The most distinctive residue at this site is a phenylalanine on one of the target's helices, set in a small hydrophobic patch with charged side chains around it. The target is a VapC45 PIN-like domain-containing protein from Lichenibacterium, possibly just one domain of it, and the binder is a 73-residue helical miniprotein.

Target sequence: MNVVFDHGTPPRLAATLDGHLSPSGGRAVHVGDLPCGRHPSDIAWIEHLRGTGLAWTLVTGDLRLQRVPIRRFAFRQAGLGGILLAGAFQALEVDAQASLLLRRWPDVEALVGPAAPPFLFELPGGRSSPLRALSL

Starting binder: SALLRAIARILRSMFLVFLRLYSEIEEEIEEAEEEGEEGEVEGARRRRARLERAFYYFERFWDAFERAARAAQ

All the structures and effects below are model predictions, and none has been checked by experiment. Each mutant is compared with the parent, meaning the best design up to that point.

That phenylalanine is target F73, with P69, I70 and A74 nearby. The binder's first helix presents R12, F15, F18, L19, Y22 and E26 to the target, and its second presents F55, E59 and W62.

Taken together, F15M and F18W may well make the binder hold the target less tightly than the parent does. M15 keeps the old phenylalanine's contacts with target F73 and A74 and adds Q77. W18, however, only grazes target I70, where F18 was well seated. The bulkier ring may fit poorly, though the paired mutations leave that uncertain.

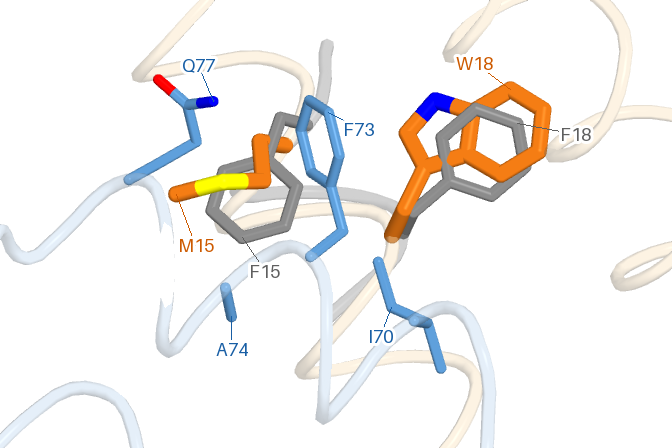
F15M and F18W near target I70, F73, A74 and Q77, with old side chains in gray, new ones in orange and target residues in blue. In every panel, a dashed line is a polar contact in that particular model; the text goes by what most predictions agree on, which may be fewer bonds.

With E26R and F55I, the predicted interaction is severely undermined, and no reliable binding pose emerges. In the parent, E26 forms salt bridges with target R64 and R71, while F55 rests against target P69, I70 and F73. An arginine would face like charges, and isoleucine lacks the ring's broad face, so either could be responsible.

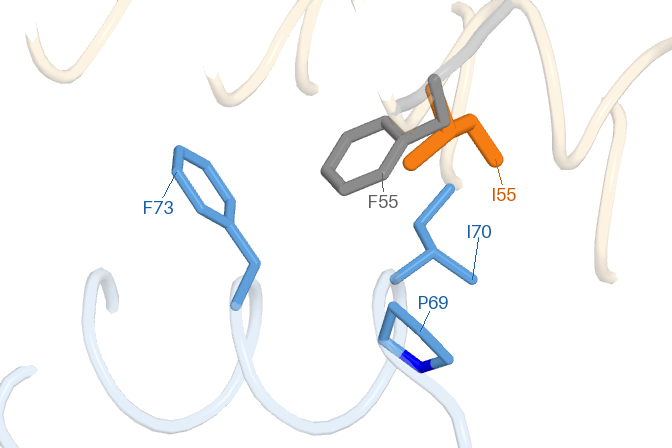
F55I laid onto the parent's pose, beside target P69, I70 and F73.

The binder bearing E26F and F55V is predicted to fall far short of the parent. It too has no dependable placement on the target. Phenylalanine cannot pair with the target's arginines as E26 does, and a small valine probably leaves much of the patch under F55 uncovered.

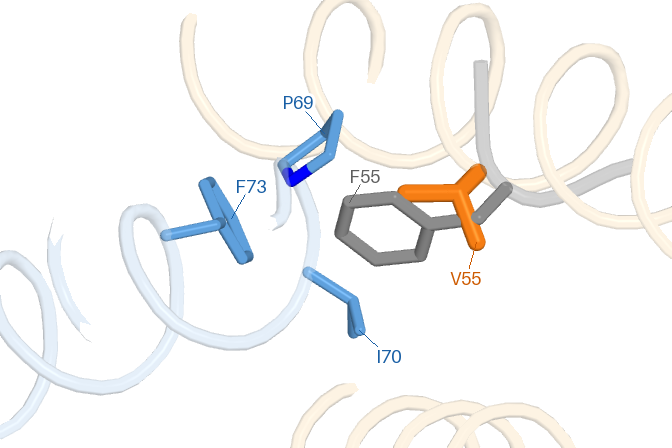
F55V with target P69, I70 and F73.

The computed verdict on E26M is roughly unchanged binding. The salt bridges to target R64 and R71 disappear, the methionine just brushes R64, and binder F18 slips off target I70. Those salt bridges therefore look dispensable, as solvent-exposed ones often are. This shifts suspicion for the previous two results toward position 55.

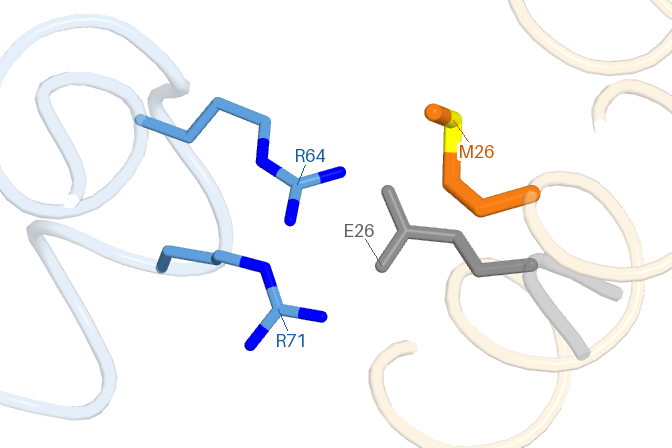
E26M with target R64 and R71.

When Y22R and F55Y are introduced, the modelled complex is much weaker, and its geometry is uncertain. Y22 lies against target V68 and I70 in the parent, and an arginine there would bring positive charge toward target R71. Tyrosine at 55 keeps the ring but adds a hydroxyl, which can be costly to bury in a nonpolar patch.

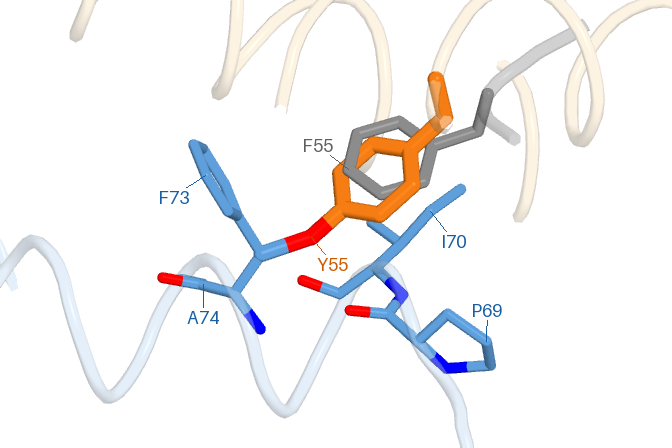
F55Y with target P69, I70, F73 and A74.

The E26D and F55K mutant may well bind far less tightly than the parent. It yields no trustworthy pose. Aspartate keeps the charge that faces target R64 and R71, and even methionine is tolerated at 26. The likelier cause is lysine, which puts a charge where F55 covers hydrophobic target side chains.

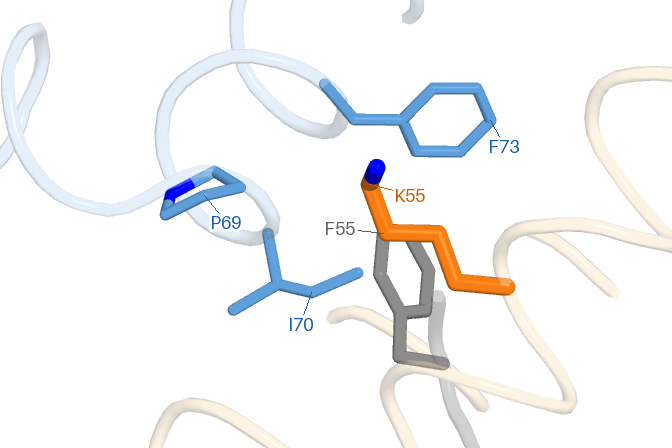
F55K with target P69, I70 and F73.

E59Q and W62T sharply undermine the predicted interaction. Both new residues still touch target F73, but Q59 loses the salt bridge to target R76 and T62 no longer reaches target Q77. Binder F18 also loses contact with target I70. A charge pair and a large ring go at once, so their costs cannot be separated.

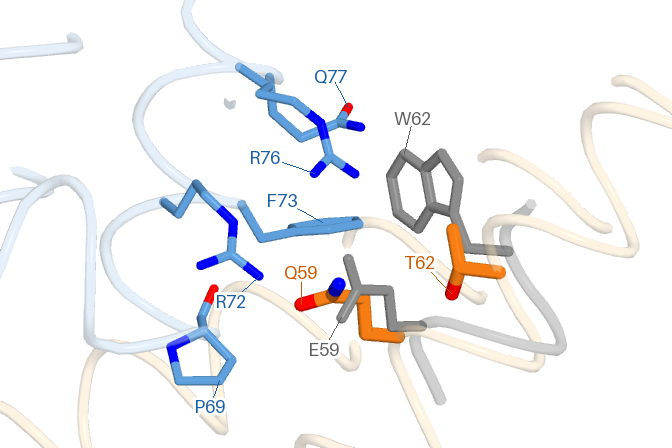
E59Q and W62T with target P69, R72, F73, R76 and Q77.

The binder carrying R12N and E59S underperforms the parent in the predictions. R12 pairs with target E47 while sitting close to the like-charged R50, whereas N12 makes no lasting contact. S59 stays against target F73 but cannot form the salt bridge to R76.

Other contacts shift too. Binder F18, E26 and W62 lose target I70, R71 and Q77 respectively, Y22 picks up R71, and binder R48 comes unfavorably near target R64. Both mutants that drop the R76 salt bridge fare worse, which suggests it helps.

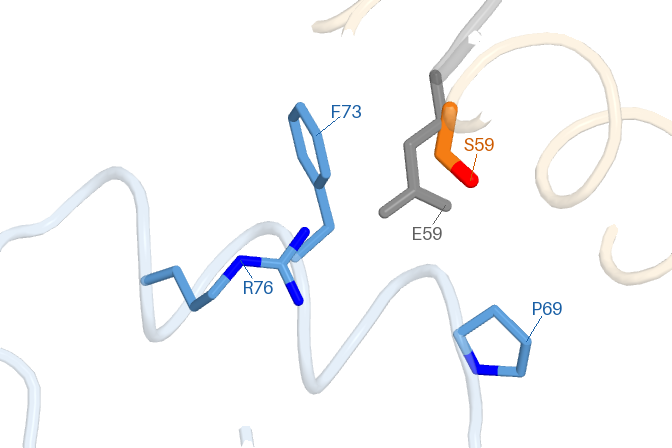
E59S with target P69, F73 and R76.

For F55P, the predicted verdict is greatly reduced binding. No convincing pose remains. This mutation isolates position 55, but proline both removes the ring from target P69, I70 and F73 and tends to disrupt a helix, so the damage may extend beyond lost packing.

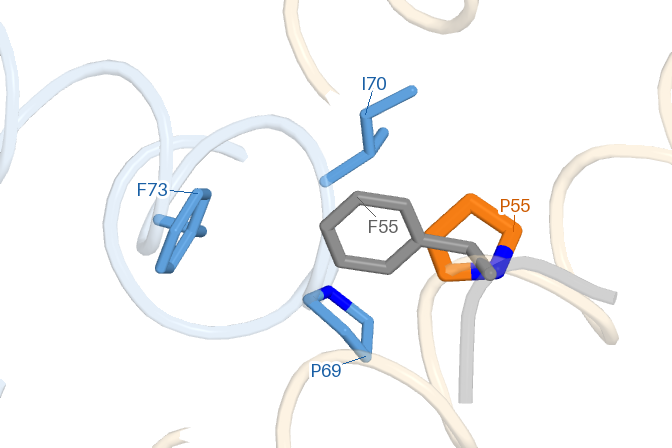
F55P with target P69, I70 and F73.

When R20Q is introduced, the modelled complex is about as tight as before. R20 only skims target I43, and the glutamine finds no consistent partner. Binder E26 loses its salt bridge to target R71, again at little apparent cost.

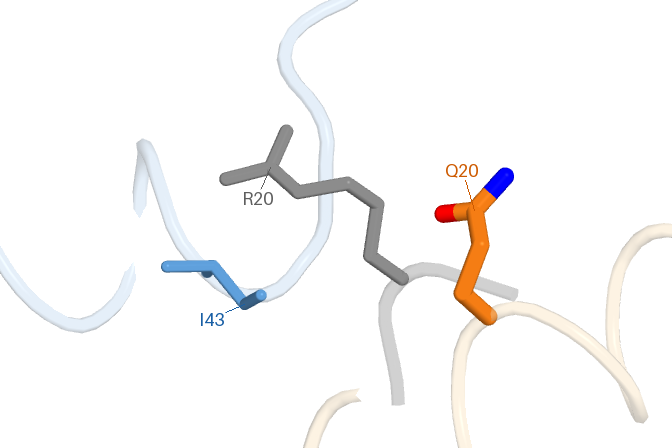
R20Q beside target I43.

As a pair, L19R and W62S may well leave the binder far weaker than the parent. Its position on the target becomes unreliable. Arginine would force a charge into the hydrophobic spot that L19 fills against target I43 and A74, while serine gives up the tryptophan's broad contact with target F73 and Q77.

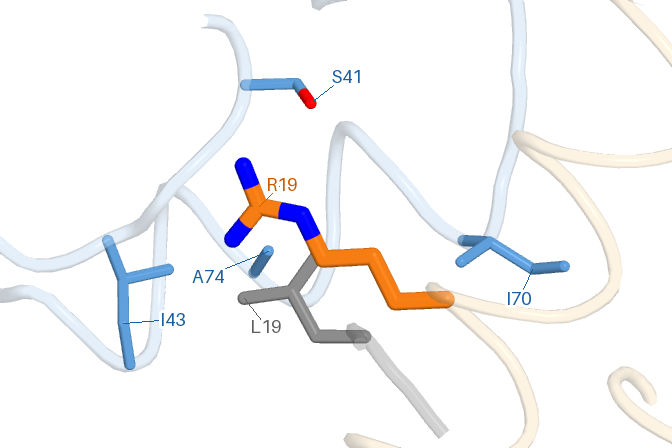
L19R with target S41, I43, I70 and A74.

R12K leaves the predicted interaction essentially undisturbed. The lysine holds no steady contact, so both the salt bridge to target E47 and the close approach to target R50 are gone. Perhaps that attraction and repulsion roughly cancel in the parent.

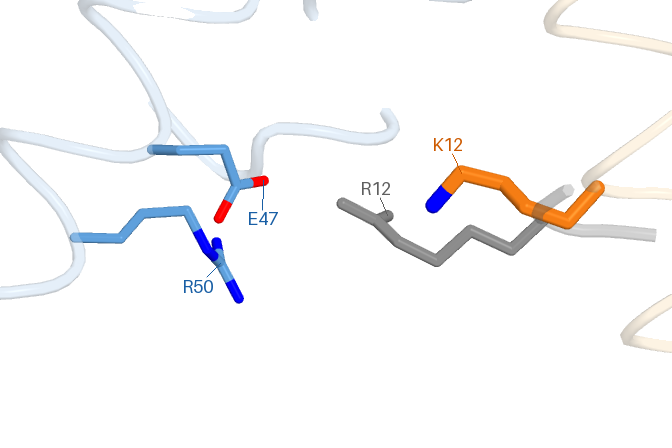
R12K with target E47 and R50.

The binder bearing F15L and Y22E is predicted to outperform the parent. L15 covers target F73 and A74 as the phenylalanine did. E22 keeps the tyrosine's contacts with target V68 and I70 and adds a salt bridge to R71. Glutamate seems well suited to this border, with a carbon stem for the hydrophobic residues and a charged tip for the arginine.

Elsewhere, binder L19 gains contact with target R71, L51 meets I70, and W62 hydrogen-bonds to Q77, while the R12 to E47 and E26 to R71 salt bridges lapse. Neither mutation can take sole credit, and both pass into the new parent.

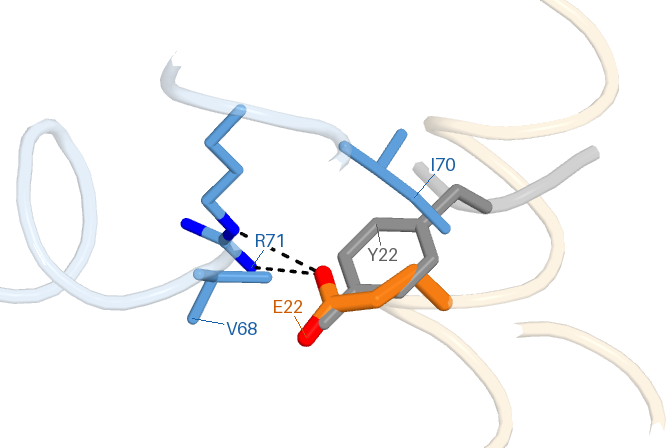
Y22E with target V68, I70 and R71.

On F18I and F55Y, the computed verdict is much poorer binding. The mutant has no well-defined pose. In the parent, both phenylalanines lean on target I70, and F55 also touches F73. A branched side chain at 18 and an added hydroxyl at 55 could each upset that fit.

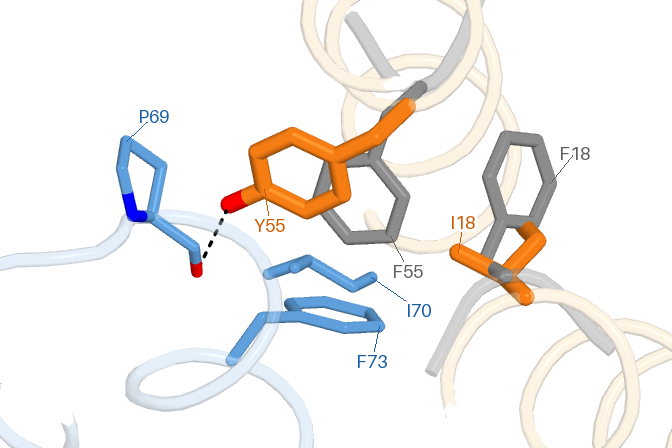
F18I and F55Y with target P69, I70 and F73.

Once L15V and F18A are introduced, the modelled complex is far weaker. V15 still touches target F73 and A74, and A18 still touches I70, so the contacts alone don't explain the drop. Both side chains are smaller and plausibly bury less surface against the same partners.

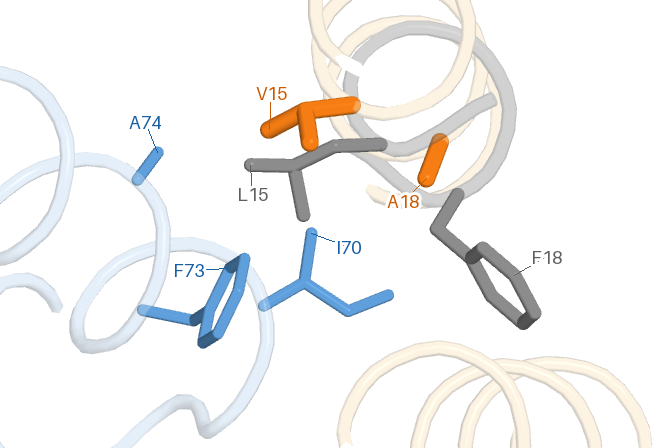
L15V and F18A with target I70, F73 and A74.

Taken alone, R12W may well make the binder grip more tightly than the parent. By now R12 merely grazes target Q77. The tryptophan nestles against target I46, E47, R50, Q77 and A78 and hydrogen-bonds to E47. Its flat, uncharged ring can lie along the stems of charged side chains without being repelled by R50, which probably explains the gain. Binder F55 also regains target P69, while W62 loses its hydrogen bond to Q77. R12W joins the parent.

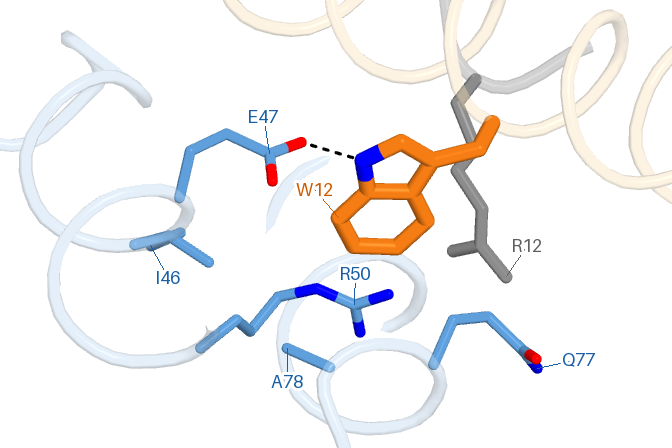
R12W with target I46, E47, R50, Q77 and A78.

With E22D and F55Y, the predicted interaction is badly undermined. D22 keeps the salt bridge to target R71, but the shorter side chain no longer packs against V68 or R71. Binder L19 loses target A74, while S23 gains a hydrogen bond to R71. Y55 touches target P69, I70 and F73 just as F55 does, so any penalty from its hydroxyl is not evident in the contacts. Still, every mutant containing F55Y fares far worse than its parent.

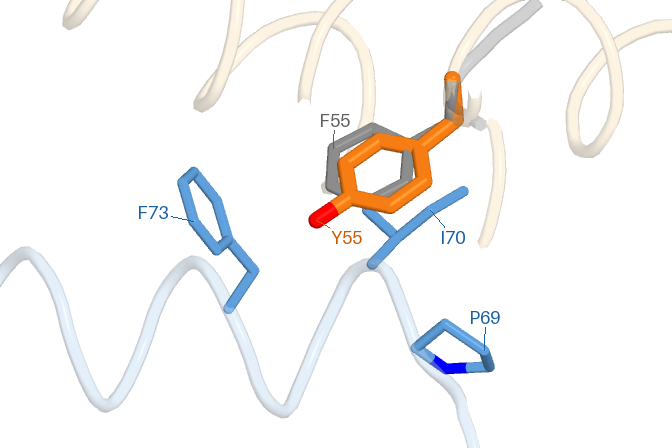
F55Y with target P69, I70 and F73.

The binder carrying S23Q and W62T is expected to outperform the parent. S23 hardly reaches target S41, whereas the longer glutamine lies against target D42 and hydrogen-bonds to it. T62 keeps target F73 but gives up Q77, which now hydrogen-bonds to binder E66. Binder E26 loses its salt bridge to target R64.

W62T also appeared in the much weaker mutant with E59Q. That points toward the lost R76 salt bridge as the problem there, although the parents differ. Both S23Q and W62T are carried forward, with their separate contributions unknown.

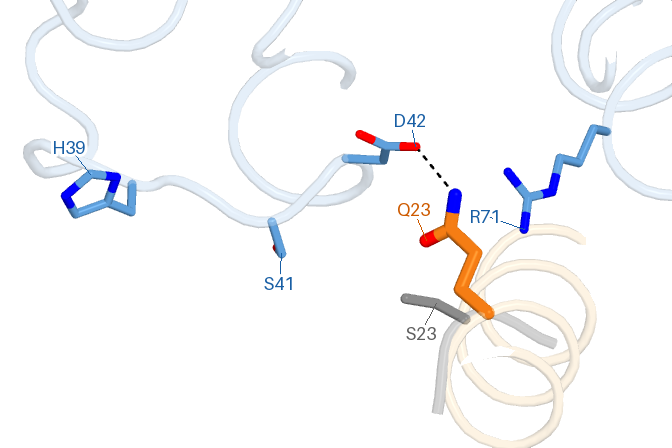
S23Q with target H39, S41, D42 and R71.

This mutant is the best design overall. It carries R12W, F15L, Y22E, S23Q and W62T, has a confidently modelled interface, and is predicted to bind far better than the starting design.

Final binder: SALLRAIARILWSMLLVFLRLEQEIEEEIEEAEEEGEEGEVEGARRRRARLERAFYYFERFTDAFERAARAAQ

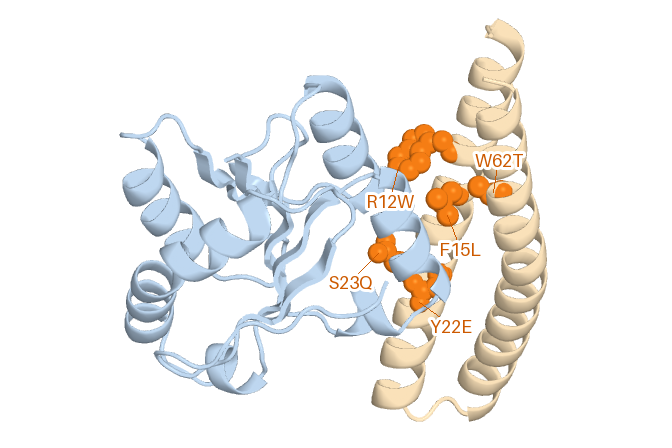
The whole final complex, with the target in pale blue, the binder in pale orange and the side chains that differ from the start as orange spheres.

For this target, the predictions favor a well-filled hydrophobic center over P69, I70, F73 and A74. On the binder, that means phenylalanines at 55 and 18 and leucines at 15 and 19, supported by L51. Position 55 looks the least forgiving, since every mutant that alters it does far worse, although most carry a second mutation. Avoid putting charges or proline into this center, or shrinking its side chains.

Around the edge, the predictions favor side chains long enough to pack as well as make polar contacts. These are tryptophan at binder 12 between target I46, E47, R50 and Q77, glutamate at 22 for target V68, I70 and R71, glutamine at 23 for target D42, and glutamate at 59 for target F73 and R76. Only the tryptophan's benefit is shown in isolation. Binder positions 20 and 26 appear more tolerant, and 62 can be as small as threonine in the final design. Salt bridges alone seem a poor guide here, as several can be lost with little predicted cost.